# Interface replacements in a nanobody directed at a LeuA allosteric domain protein

The target was a Thermotogota protein containing the allosteric (dimerisation) domain of 2-isopropylmalate synthase LeuA.

Target sequence: MTDIKKLENIISQISGVIAARVVPDGDGISEIHVMADASKNSKQVVRDVETAIMASIGSKIDRKIISVAQMSSAHLPKQESRVTSLNIEEDGKKLVVTVTIDVGGESYTGSASGPKTSIQNLKTSALAVIDALEERTEGIFSVDDVRILTLAGKEFLICHITKSEGSEEVSLIGSAELIGDPMKAAASAALDVMLRV

Starting nanobody, numbered sequentially along the chain: EVQVVESGGGLVQPGGSLRLSCAASGFTSSIDGRRVAWYRQAPGNQHERVAIIYGSGRTDYPDSVKGRFTISRDNAKNTGYLQMNSLKSEDTAVYYCARRGLDESANYFLWYWGQGTQVTVSS

The predicted pose of the binder on its target:
Amino acid sequence: MTDIKKLENIISQISGVIAARVVPDGDGISEIHVMADASKNSKQVVRDVETAIMASIGSKIDRKIISVAQMSSAHLPKQESRVTSLNIEEDGKKLVVTVTIDVGGESYTGSASGPKTSIQNLKTSALAVIDALEERTEGIFSVDDVRILTLAGKEFLICHITKSEGSEEVSLIGSAELIGDPMKAAASAALDVMLRV
Amino acid sequence: EVQVVESGGGLVQPGGSLRLSCAASGFTSSIDGRRVAWYRQAPGNQHERVAIIYGSGRTDYPDSVKGRFTISRDNAKNTGYLQMNSLKSEDTAVYYCARRGLDESANYFLWYWGQGTQVTVSS
Repeated sequence: MTDIKKLENIISQISGVIAARVVPDGDGISEIHVMADASKNSKQVVRDVETAIMASIGSKIDRKIISVAQMSSAHLPKQESRVTSLNIEEDGKKLVVTVTIDVGGESYTGSASGPKTSIQNLKTSALAVIDALEERTEGIFSVDDVRILTLAGKEFLICHITKSEGSEEVSLIGSAELIGDPMKAAASAALDVMLRV
Repeated sequence: EVQVVESGGGLVQPGGSLRLSCAASGFTSSIDGRRVAWYRQAPGNQHERVAIIYGSGRTDYPDSVKGRFTISRDNAKNTGYLQMNSLKSEDTAVYYCARRGLDESANYFLWYWGQGTQVTVSS
């Protein structure tokens, strides 16, 4: 049985997609309705949706069941800054994290490496965000600690970053709700800091 | 220990060209040191960044050198380059290369600087 809500969530996470509705037909899919912003053309959105579904359920679908309603940028609020992708690769005994971040309609890419330990992996994810946003910021940023806290039944990733500029140091806390991927949550928490500096 | 060494400076006539090199050693990851920046300082002036190449490969230049200077890198050789064309007397300075990598504790990024190489543009 295809999990329609899971597919809708996966499609909604595609860059440029605002909302998605999947209409089932027995064990298959009869229609996919996608609302997208103007960041990419509708043919690219269809291709991205097709790719995401193939990756999710292993079945190729007919592109003709995918319909895209594209909203002009004049009708949309400005997109919030966010981590749009996070890729992890190994480089010997180290982990390499590459992030892509959208800020104010512009895309930034950053990378960092570090030892493969549970806490250091999270710090490396945060460092990749710092790397991505270096050109927009001044100072030296140190990722001091990363913690996961449970508050009111929800998990949050908390990142403590020190900014040093000249003789001054400022202590900053960033946070993000941990839903699934702690590496992406760490990047989002670091982004929370970097947007306020 | 990370070391950065510049080479390729010298005396050149106005309109001439030079290629500066920036060799690095001691980085422990293949992605460290990919960010390369070149700065220059003439006597009595503050440091000026004249080129940067980011980890992504994107480059940036101030107007004073745009179109004349080109930064590049060879990550396999751990070496950055600055091609300087159409040199002018005002380009006379000590040129410094900076490479970015993680500190020993892997907590923050540092810029590692070379000793500088002199470029003199005169008749």

All structures, and all judgements of whether binding rose, fell or held steady, were computed rather than measured.

## CDR3 and the surface around target Leu127 and Ser142

The first variant carried F109W in the binder's CDR3, and predicted binding went down. Phe109 had rested against the target's helical residues Leu127 and Asp131. With tryptophan, the nanobody could not be placed reliably, so excess bulk was only a possible explanation.

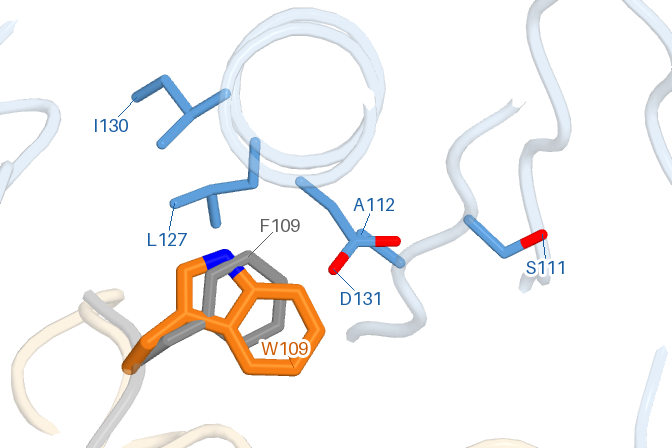
The F109W replacement near target Leu127, Ile130 and Asp131, with the old side chain gray, the new one orange and target residues blue. Only one of the repeated predictions is pictured each time, with dashes for its possible hydrogen bonds; the description keeps to bonds found in a majority of the models.

The F109M change was also predicted to hurt binding. Methionine offered a flexible hydrophobic chain in place of the ring that had met target Leu127 and Asp131, but no dependable model of the complex emerged to explain the loss. The starting design remained the parent sequence.

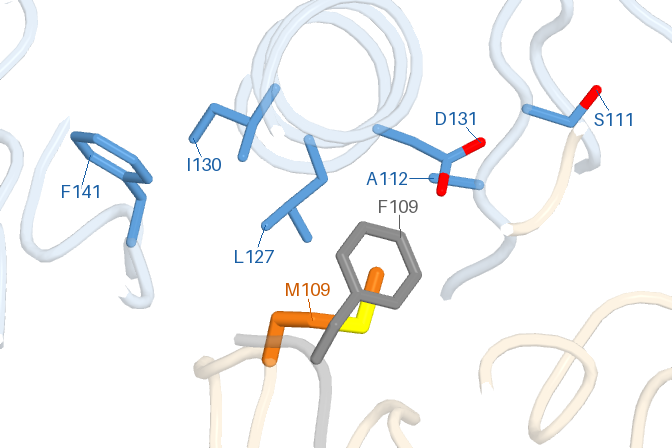
F109M beside target Leu127, Asp131 and Phe141.

By the model's reckoning, the Y108R variant was a far stronger binder, and it became the parent sequence. Tyr108 had lain against target Ile140 and Ser142, whereas arginine kept only Ser142. Elsewhere, binder Glu104 gained a salt bridge to target Lys94 and binder Leu102 reached target Ala112, while binder Thr28 and Asn107 lost hydrogen bonds to target Lys94 and Lys123, respectively. Because Arg108 formed no salt bridge itself, the benefit may have come from a reseating of CDR3.

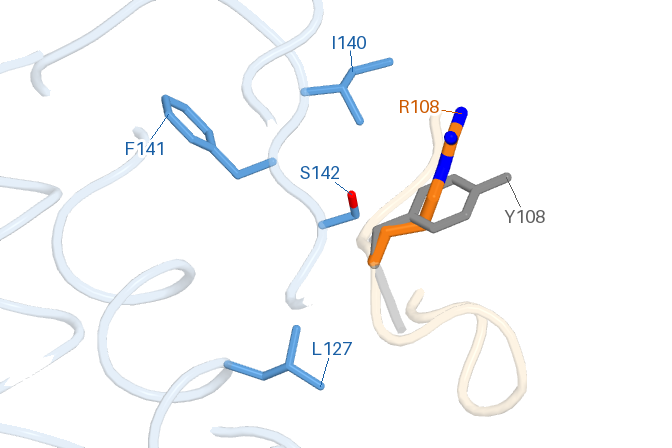
Y108R with target Ile140, Phe141 and Ser142.

## CDR3 from target Lys94 to Ser142

With E104V, predicted binding stayed about level, and the parent sequence was retained. Glu104 had paired with target Lys94, hydrogen-bonded to Ser113 and touched Gly114. Valine gave up these contacts and leaned on target Pro115, suggesting that nonpolar packing could offset the lost polar interactions.

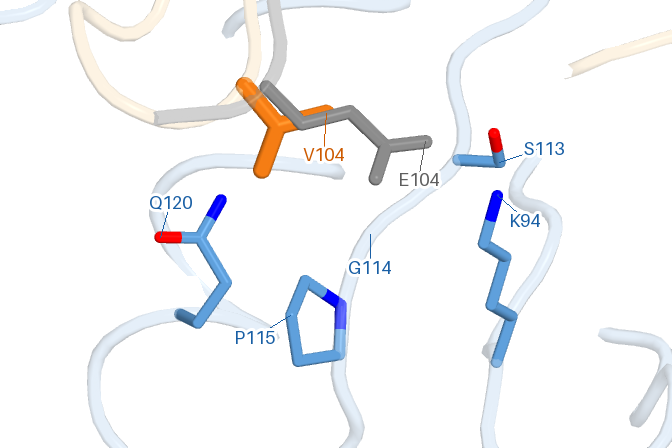
E104V among target Lys94, Ser113, Gly114 and Pro115.

The R108F change was computed to hurt binding severely. Arg108 had contacted target Ser142, but the phenylalanine variant had no trustworthy binding orientation. Since tyrosine had also fared much worse than arginine, this position appeared to favor a flexible, positively charged side chain over an aromatic ring.

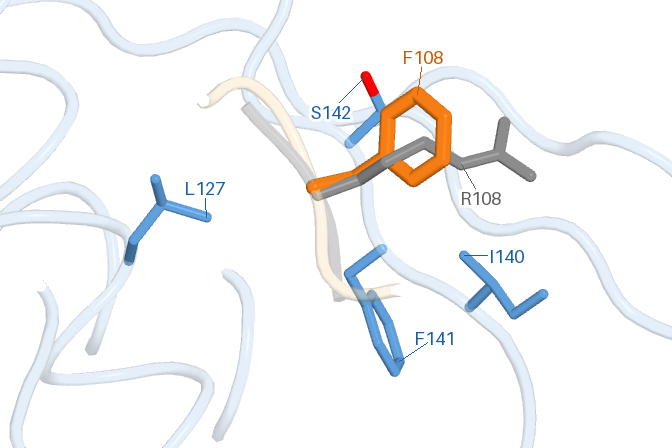
R108F alongside target Ile140, Phe141 and Ser142.

The F109N variant was modelled as a weaker binder than the parent sequence. The phenylalanine ring had covered target Leu127, Ile130 and Asp131, while asparagine only grazed Ile140 and Phe141. Binder Leu102 also lost its packing against target Ala112, Ser113 and Leu127. New contacts from binder Ser30 and Glu104 apparently could not make up for the missing hydrophobic surface.

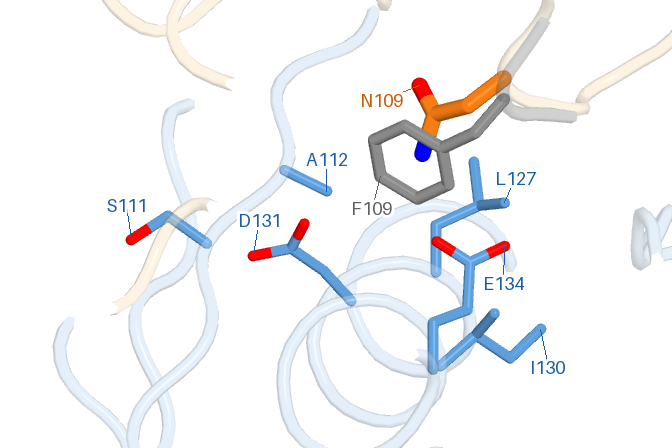
F109N near target Leu127, Ile130 and Asp131.

## CDR1 and the target strand at Ser111 to Ser113

The I31W replacement moved predicted binding upward, and it joined Y108R in the parent sequence. Both isoleucine and tryptophan lay against target Ser111 and Ala112, and binder Arg35 lost its salt bridge and hydrogen bond to target Asp131. The contacts thus did not explain the gain, although a broad indole ring might cover these small strand residues more fully.

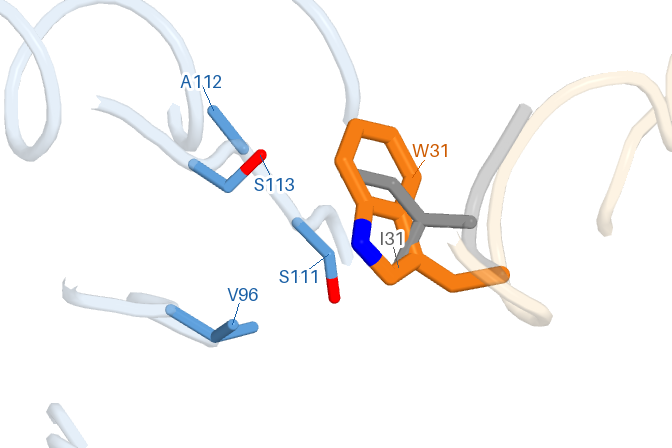
I31W with target Val96, Ser111, Ala112 and Ser113.

## The polar side chains of CDR3

The R100N change was predicted to hurt binding greatly. Arg100 had formed a salt bridge with target Glu134, which the shorter, neutral asparagine scarcely reached. A new salt bridge between binder Arg49 and target Glu138 did not compensate. The acidic face of this target helix seemed to call for length and positive charge at binder position 100.

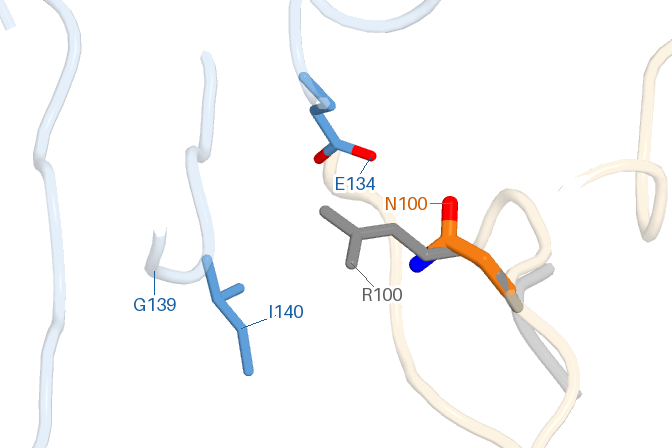
R100N beside target Glu134, Gly139 and Ile140.

In the model, the E104N variant bound more weakly than the parent sequence. Asparagine hydrogen-bonded to the backbone of target Ser113 and touched Pro115, but lacked glutamate's salt bridge to Lys94. Binder Trp31 lost target Ala112, although binder Arg35 regained target Asp131 and binder Arg108 reached target Ile140. The missing charge may have contributed, but could not be the whole cause, because valine had been tolerated in an earlier parent.

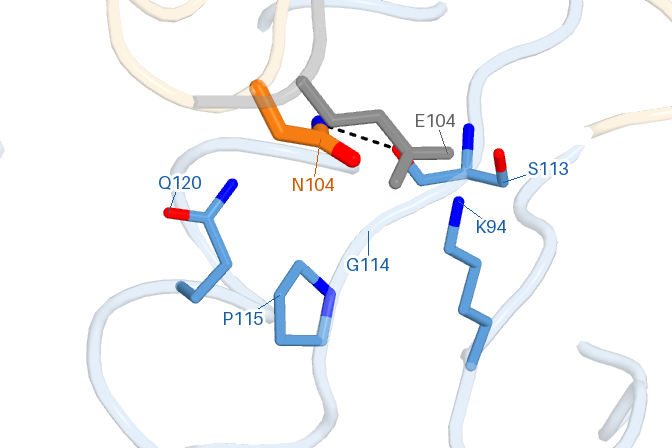
E104N among target Lys94, Ser113 and Pro115.

For N107L, predicted binding fell steeply. Leucine preserved the packing against target Lys123 and Leu127 and the main-chain hydrogen bond with Val143. It lost asparagine's hydrogen bond to target Gln120 and its packing against Val143, and binder Leu102 parted from target Leu127. As the two side chains are similar in size, the result pointed to a need for the polar amide.

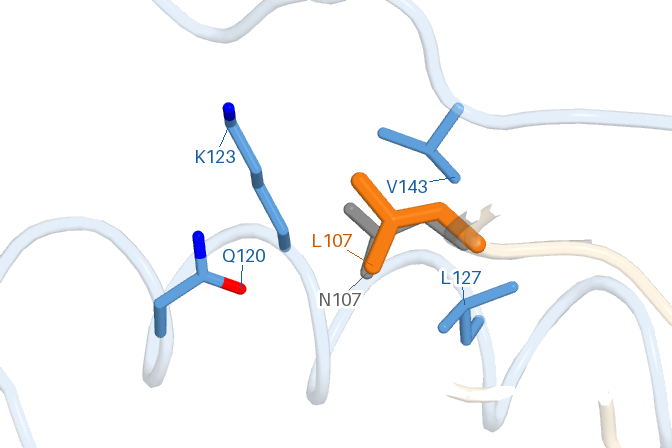
N107L with target Gln120, Lys123, Leu127 and Val143.

The E104Q change reduced computed binding. Glutamine has nearly the shape of glutamate, yet it lost the salt bridge to target Lys94 and the hydrogen bond to Ser113, merely brushing that region. As with E104N, binder Trp31 lost target Ala112 while binder Arg35 and Arg108 gained contacts. One reading was that both amides surrendered the charge pair without supplying valine's nonpolar surface.

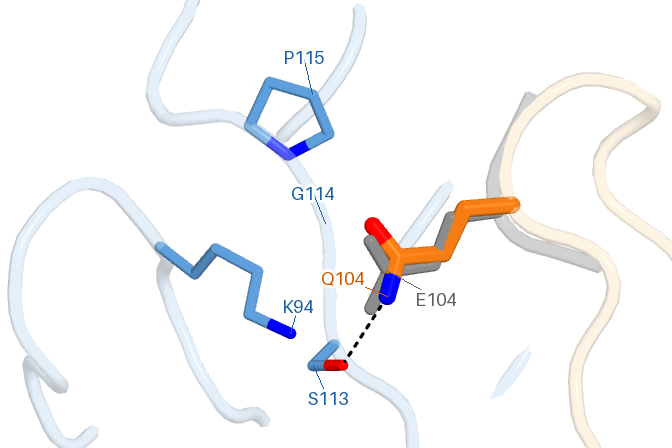
E104Q near target Lys94, Ser113, Gly114 and Pro115.

## Both loops along the target's helical face, Gln120 to Glu135

By the model's estimate, the F109L variant bound about as well as the parent sequence, which was kept. The nanobody shifted, and position 109 exchanged target Leu127 and Asp131 for Ile130, Glu134 and Phe141, adding a main-chain hydrogen bond with Phe141. Binder Arg34 and Arg35 gained contacts on the helix, while binder Trp31 and Leu102 lost contacts on the strand. Leucine therefore seemed to support a different arrangement of comparable quality.

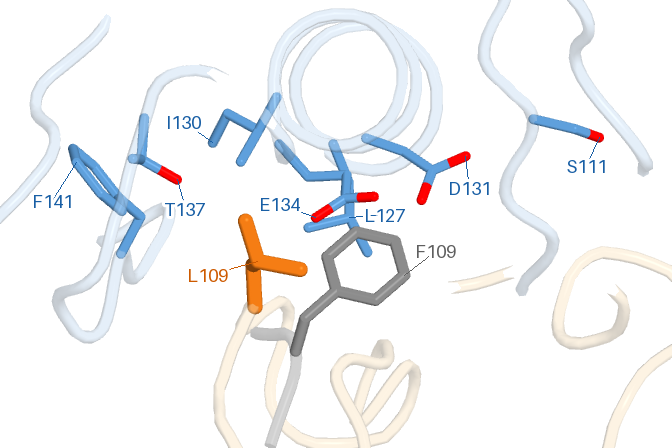
F109L with target Leu127, Ile130, Glu134 and Phe141.

With R35V in CDR1, predicted binding rose, and the replacement was carried into the parent sequence. Arg35 had by then only skimmed target Glu134 and Glu135, and valine likewise made little contact with Glu134. Binder Tyr54 gained packing against that glutamate, while binder Arg100 lost its salt bridge to it. Removing a long, underused side chain may have let CDR2 settle against the helix.

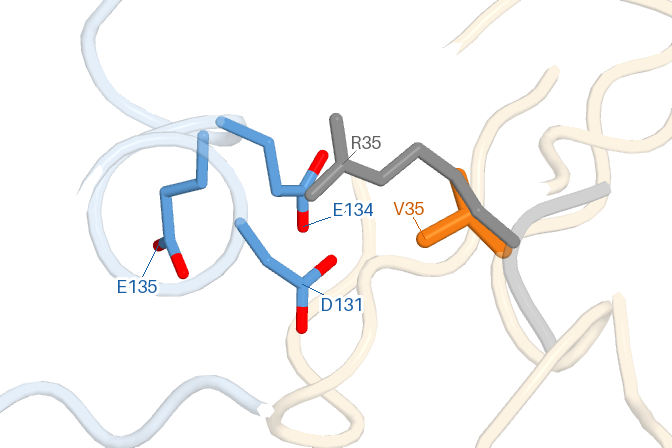
R35V beside target Asp131, Glu134 and Glu135.

The A106G change was predicted to hurt binding sharply. Alanine had made only marginal contact with target Ser142, and glycine was similarly peripheral to Gln120 and Leu127. Binder Trp31 and Leu102 both lost target Ala112, and binder Glu104 lost packing against target Lys94, although CDR1 gained other contacts. The residue's own contacts did not explain so large a loss, which may have reflected a more flexible CDR3.

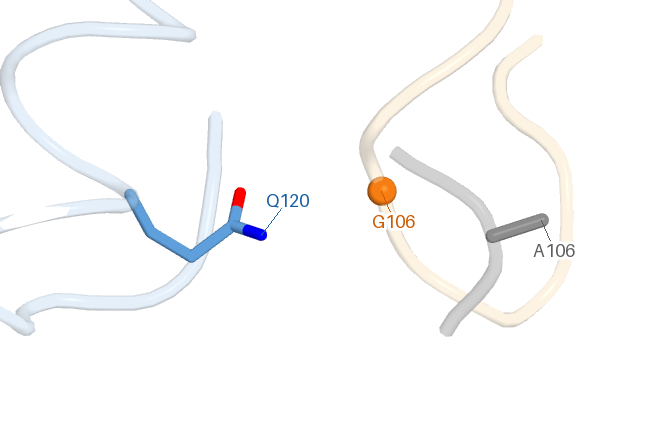
A106G near target Gln120, with the old binder superimposed on the new pose.

The V35S variant was modelled as about as good a binder as the parent sequence, and valine stayed. Where valine had hardly met target Glu134, serine formed a hydrogen bond to it, and binder Arg34 and Arg100 gained salt bridges to target Asp131 and Glu134, respectively. However, binder Trp31 lost target Ser111 and Ala112, so gains on the helix were plausibly cancelled by losses on the strand.

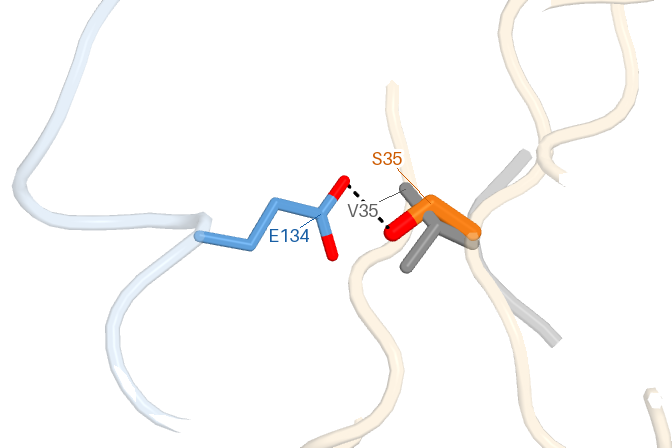
V35S next to target Glu134.

## The complete interface

The best design combined I31W, R35V and Y108R. It was predicted to bind far better than the starting nanobody, and its interface was modelled with confidence.

Final sequence: EVQVVESGGGLVQPGGSLRLSCAASGFTSSWDGRVVAWYRQAPGNQHERVAIIYGSGRTDYPDSVKGRFTISRDNAKNTGYLQMNSLKSEDTAVYYCARRGLDESANRFLWYWGQGTQVTVSS

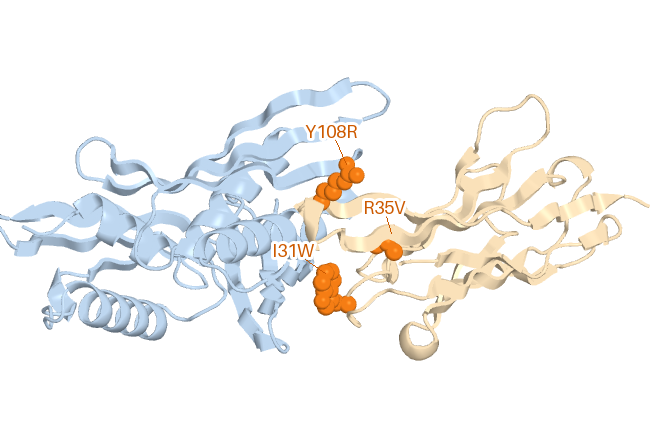
The final complex, with the target pale blue, the binder pale orange and side chains that differ from the start as orange spheres.

The predictions favored a binder whose CDR3 carried most of the interface. The clearest preferences were for a long, cationic Arg100 facing target Asp131 and Glu134, a polar Asn107 bonded to target Gln120 and the Val143 backbone, Arg108 beside target Ser142, and alanine over glycine at 106. Binder Phe109 suited the surface at target Leu127, with leucine the only tested alternative to match it. Binder Glu104 paired with target Lys94, although valine was tolerated.

In CDR1, the predictions favored a large aromatic Trp31 over the target strand from Ser111 to Ser113, and a small residue, valine or serine, at 35. Binder Leu102 bridged strand and helix, and CDR2 residues Tyr54, Gly55, Ser56 and Arg58 engaged target Glu134 or Glu135, but none of these was varied. The binder replacements that the predictions argued against were tyrosine or phenylalanine at 108, glycine at 106, leucine at 107, asparagine at 100, either amide at 104, and tryptophan, methionine or asparagine at 109.